Designing a nanobody against a Bacteroidota nitroreductase

The starting design is a nanobody that sits against helices and neighbouring loops of an oxygen-insensitive NAD(P)H nitroreductase from Bacteroidota.

Target sequence: MIKEAMQQRYAVKQYSAQKLPEGKIQMLKDILRLSPSSVNSQPWQFVFVENQQEKEKFAAASMSSNESKIKNASCLIIFRSKTVDFFEEDMKNYLPEAAINYYKNSLKPLEKHEIQSWIDQQVYIALGVLLTSCAAENIDATPMEGIDNEAYDKLLNDTNYHTLVAATIGIADPEDSNRLSETPKQRDKVEKVIKSIK

Starting nanobody: EVQLVESGGGLVQPGGSLRLSCTTSTSLSNLRLMGWYRQAPGKQRELVASITRNGLTNYADSMKGRFTISRDNARNTVFLEMNNLTTEDTAVYYCNALEFTENGKSQDYWGQGTQVTVSS

Residues are numbered sequentially along each chain, not by an antibody scheme. The nanobody's CDR1 touches the target's A61, D148, K154 and L155. CDR2 lies along the target's E56 and K57 and reaches E67, CDR3 covers target residues from I147 to K154, and framework L47 meets the target's N157.

Every structure here is a computer prediction, and every effect is computed from the modelled interface rather than measured. Each mutant is made from, and compared with, the template, meaning the leading design so far.

1. Q: Is this binder improved by N96D? A: It appears so in the prediction. In CDR3, N96 only grazes the target's K154, whereas D96 forms a salt bridge with it. Adding a negative charge at nearly the same size probably suits the lysine. This mutant becomes the template.

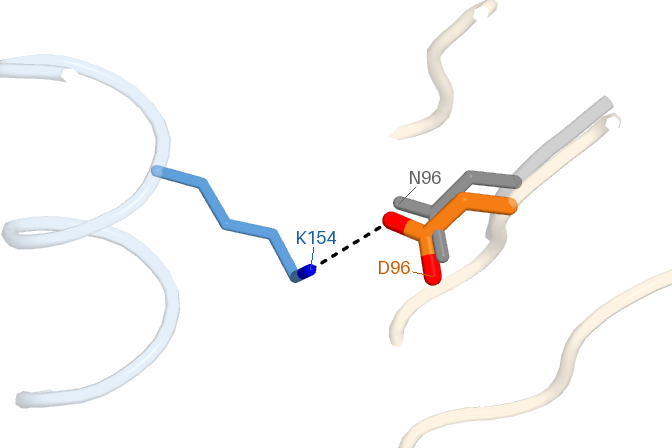
N96D beside the target's K154, with the old side chain gray, the new one orange and target residues blue. Each close-up shows one of several predicted models, with close polar atoms joined by dashes; a bond that most other predictions lack is treated as absent in the text.

2. Q: Does R32I+N58S weaken the interaction between the binder and the target? A: No, the modelled interaction tightens. In CDR1, I32 keeps arginine's contact with the target's A61 and D148 but gives up the D148 salt bridge and backbone hydrogen bonds to A60 and S62. In CDR2, S58 hydrogen-bonds to the target's K57, which N58 only brushed. Either mutation could be responsible, and both enter the template.

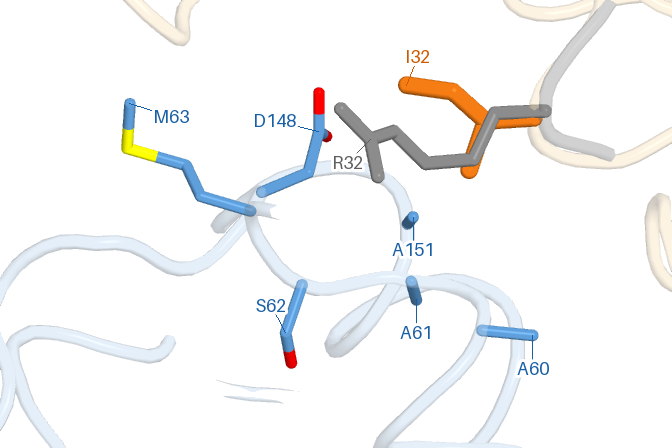
R32I among the target's A60, A61, S62 and D148.

3. Q: Is L56F a gain or a loss for binding? A: Seemingly a loss, as modelled. L56 in CDR2 rests against the target's E56 and K57. Phenylalanine also reaches Q53, and the binder's N54 gains a hydrogen bond to the target's E56 backbone. These added contacts do not explain the decline.

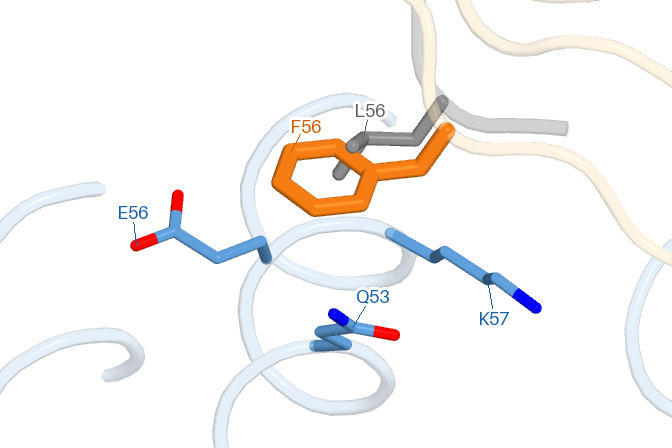
L56F beside the target's Q53, E56 and K57.

4. Q: What does L33F do to the strength of the complex? A: It is predicted to weaken it. Both side chains at this CDR1 position lie against the target's K154 and L155, and the binder's N54 gains contact with the target's A60. The rigid ring may fit less comfortably than leucine.

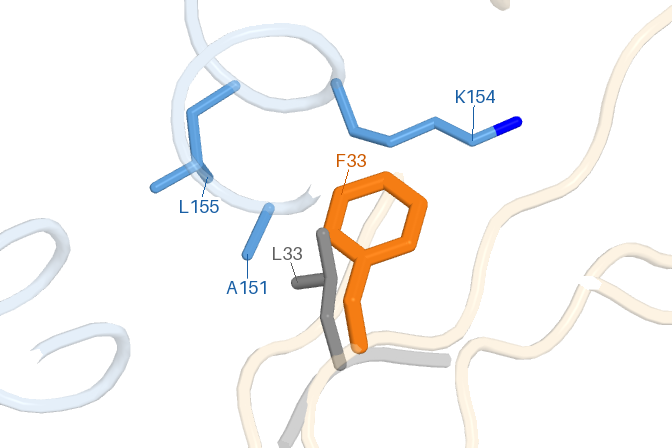
L33F beside the target's A151, K154 and L155.

5. Q: What verdict does D96G earn for binding the target? A: Very unfavourable; predicted binding falls sharply. Glycine removes the carboxylate that pairs with the target's K154, and the binder can no longer be placed reliably. The lost charge and a looser CDR3 backbone may both contribute.

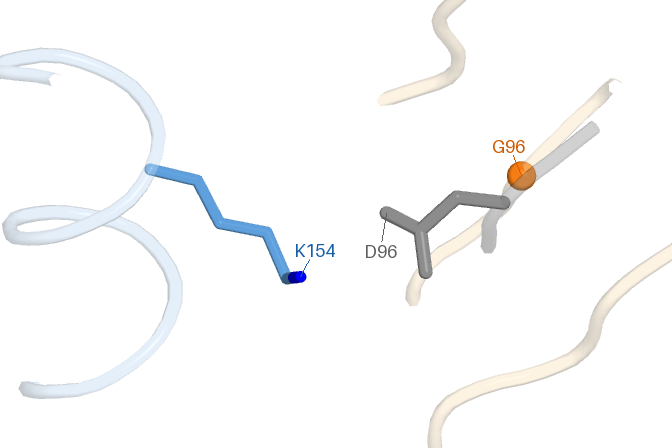
D96G next to the target's K154.

6. Q: Is this binder improved by G104S+K105S? A: It appears not; predicted binding worsens. In the template, both CDR3 residues only skim the target, G104 at I147 and D148, and K105 at D148. S104 brushes M63 instead, while S105 stays near D148. Such faint contacts offer no clear cause.

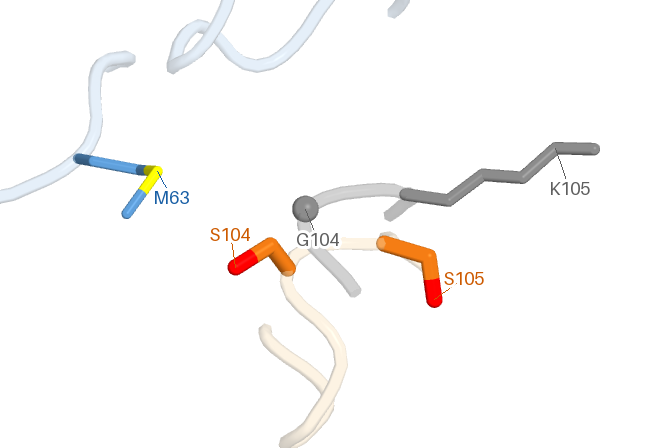
G104S+K105S near the target's M63.

7. Q: Does D108H weaken the interaction? A: Yes, greatly, according to the prediction. D108 in CDR3 forms a salt bridge with the target's K154 while sitting close to the like-charged E150. Histidine replaces that apparent repulsion with a hydrogen bond to E150 but loses the bridge. Pairing with the lysine seems to matter more.

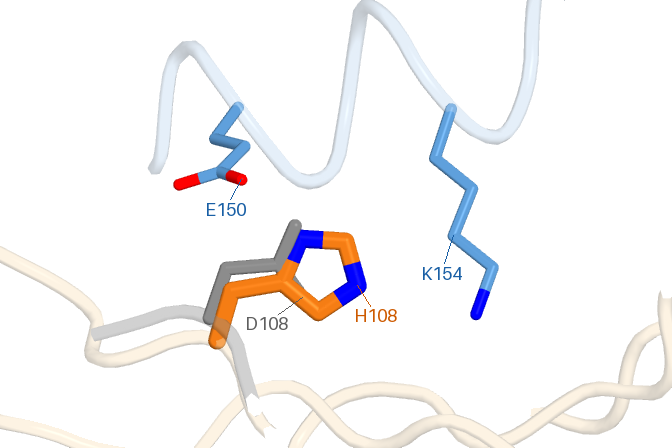
D108H beside the target's E150 and K154.

8. Q: Would you call L56W a gain or a loss? A: A large predicted loss. Like phenylalanine, tryptophan adds the target's Q53 to leucine's contacts with E56 and K57. The bigger ring fares worse still, suggesting that this helix surface accommodates bulk poorly.

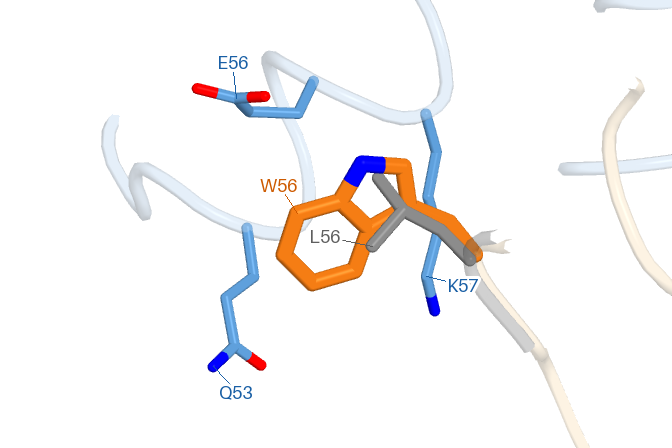
L56W against the target's Q53, E56 and K57.

9. Q: What does L33I+G104W do to the strength of the complex? A: It weakens the modelled complex. I33 keeps contact with the target's K154 and L155, and W104 settles against the target's M63. The binder's N54 also gains contacts with the target's E56 backbone and A60. Nothing here explains the drop or assigns it to one mutation.

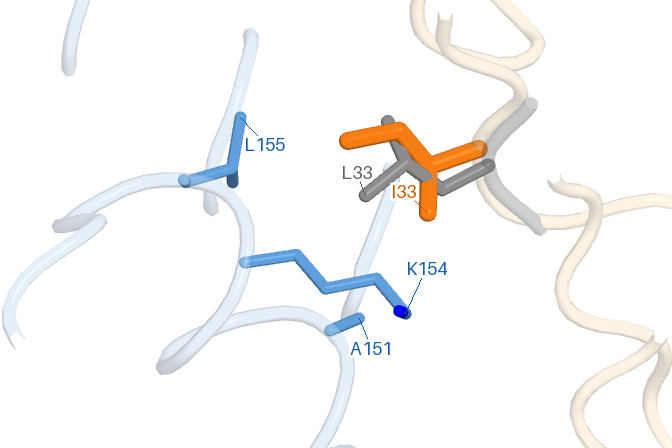
L33I beside the target's A151, K154 and L155.

10. Q: What is the verdict on L56S? A: Unfavourable; computed binding goes down. Serine still touches the target's K57 but loses E56, although the binder's T52 and N54 now meet the target's A60. With both larger and smaller residues faring worse, leucine's medium-sized hydrophobic shape seems to suit this spot.

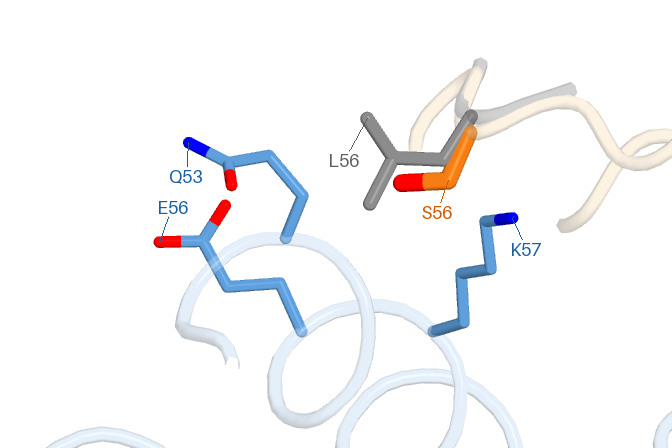
L56S near the target's Q53, E56 and K57.

11. Q: Is this binder improved by G104Y? A: It appears not; modelled binding worsens. Tyrosine leans on the target's M63, where glycine only skimmed I147 and D148. Every mutant replacing G104 has declined, so the loop may need glycine's flexibility, though only this one tests the position alone.

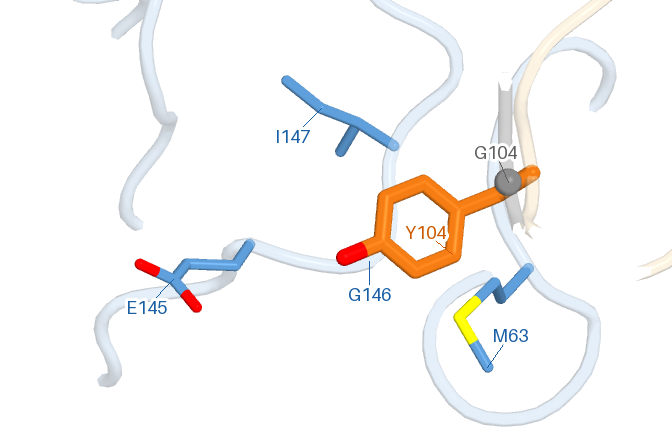
G104Y near the target's M63, E145, G146 and I147.

12. Q: Does T52W+D96M weaken the interaction? A: Yes, severely in the prediction, which finds no dependable placement for the binder. Tryptophan adds bulk where T52 in CDR2 meets the target's K57, and methionine cannot form D96's salt bridge to the target's K154. Either mutation could account for the result.

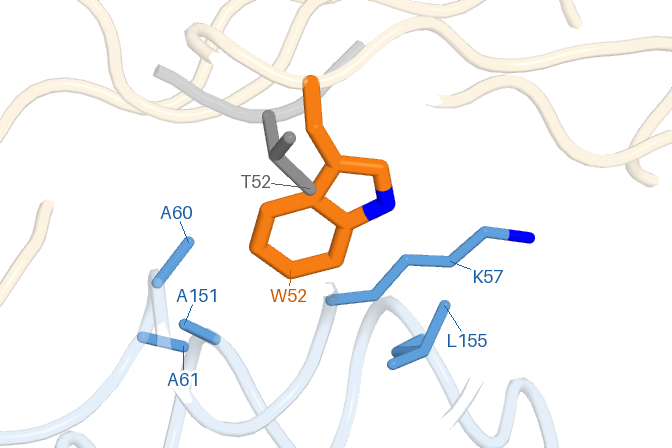
T52W among the target's K57, A60, A61 and L155.

13. Q: Is R53M a gain or a loss, in your view? A: Seemingly a heavy loss in predicted binding. In the template, R53 of CDR2 forms a salt bridge with the target's E67, rests against A60 and hydrogen-bonds to the A60 and S62 backbone. Methionine holds no lasting contact, probably because it lacks arginine's charged, hydrogen-donating tip.

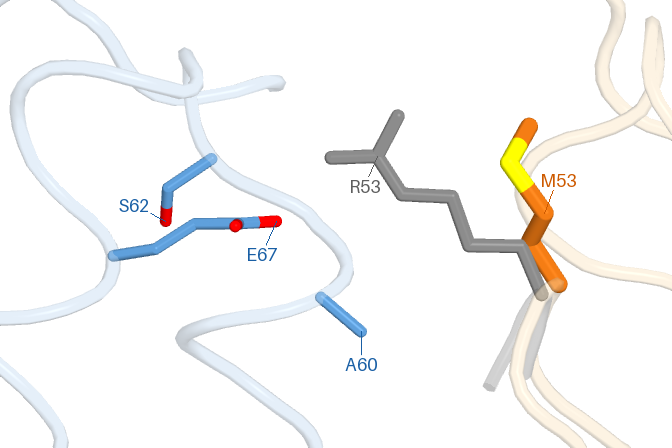
R53M near the target's A60, S62 and E67.

14. Q: What does L33P do to the strength of the complex? A: It is predicted to weaken it greatly. Leucine lies against the target's K154 and L155, but with proline the binder's position becomes uncertain. Proline shortens the side chain and constrains the backbone, which may distort CDR1.

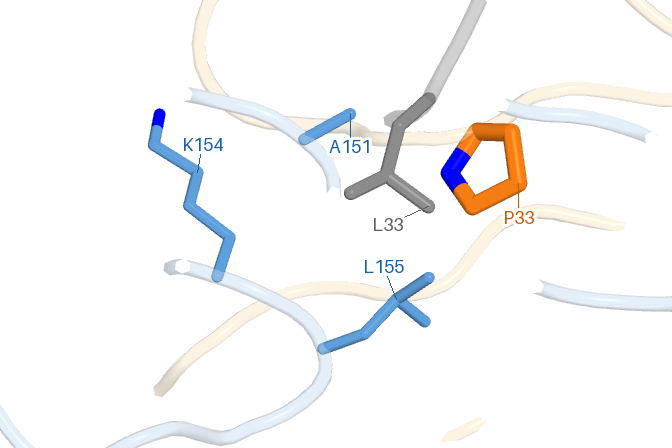
L33P beside the target's A151, K154 and L155.

15. Q: What verdict does I32Y+L56V earn? A: Strongly unfavourable; computed binding plunges and no trustworthy arrangement emerges. Tyrosine enlarges the residue facing the target's A61 and D148, while valine shortens the one facing the target's E56 and K57. Their effects cannot be separated.

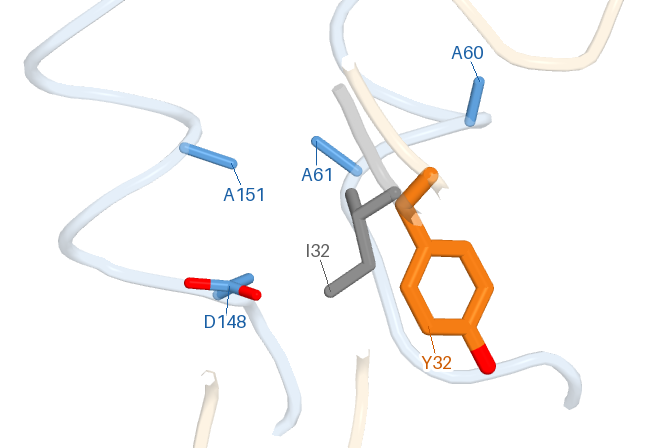
I32Y among the target's A60, A61, D148 and A151.

16. Q: Is this binder improved by L98I+S106T? A: It appears not; predicted binding worsens considerably. In CDR3, I98 keeps leucine's contacts with the target's E150, A151 and K154, and T106 keeps serine's hydrogen bond to the target's D148 while pressing against it. The binder's D96 gains packing with the target's K154, but I32 loses the target's A61. Branching next to the backbone may shift the fit, though these small contact changes hardly explain so large a drop.

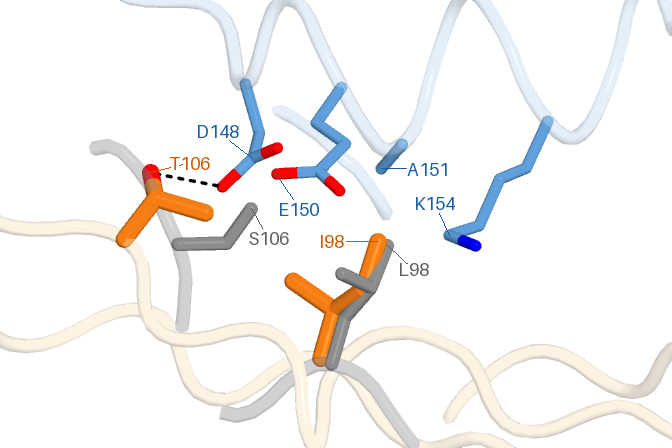
L98I+S106T beside the target's D148, E150, A151 and K154.

17. Q: Does T52V weaken the interaction? A: No, the predicted interaction tightens. Valine swaps threonine's hydroxyl for a methyl and still rests against the target's K57, perhaps suiting the hydrocarbon stretch of that lysine better. The binder's N54 gains a hydrogen bond to the target's E56 backbone and contact with A60, but both also appear in mutants that decline. T52V joins the template.

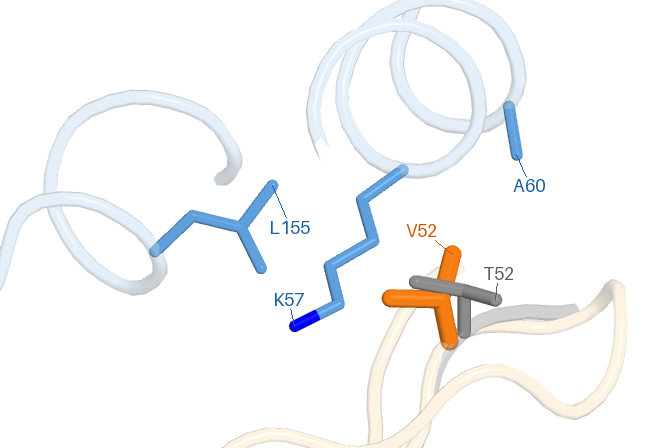
T52V beside the target's K57, A60 and L155.

The best design overall is R32I+T52V+N58S+N96D. It is predicted to bind far better than the start, with moderate confidence in the modelled interface.

Final nanobody: EVQLVESGGGLVQPGGSLRLSCTTSTSLSNLILMGWYRQAPGKQRELVASIVRNGLTSYADSMKGRFTISRDNARNTVFLEMNNLTTEDTAVYYCDALEFTENGKSQDYWGQGTQVTVSS

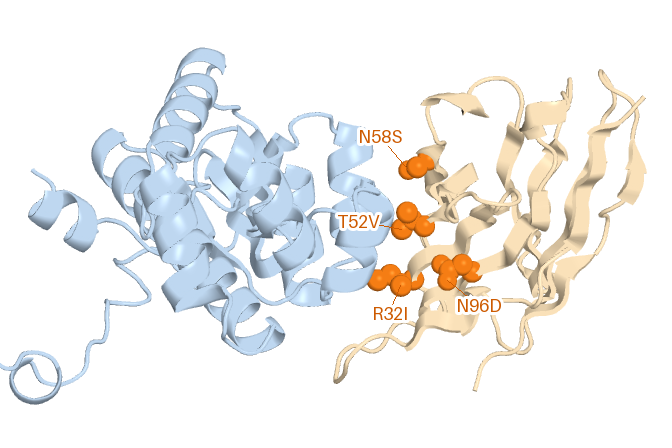
The final complex, with the target pale blue, the binder pale orange and side chains that differ from the start as orange spheres.

What does this target want? The predictions favour charged partners for its K154 and E67: aspartates at binder positions 96 and 108 for the lysine, and arginine at binder position 53 for the glutamate.

Around these, they favour modest hydrophobic side chains. The binder's V52 and L56 lie against the target's K57, and its L33 against the target's K154 and L155. Support is less direct for the binder's I32, L98, S58 and S106, which are only changed in pairs. The first two supply packing, and the serines hydrogen-bond to the target's K57 and D148 respectively.

The predictions disfavour removing those charges, putting aromatic rings at binder positions 33, 56 or 104, placing proline at 33, or shrinking L56 to serine. For this target, they tend to reward matched charge and side-chain shape over added contact.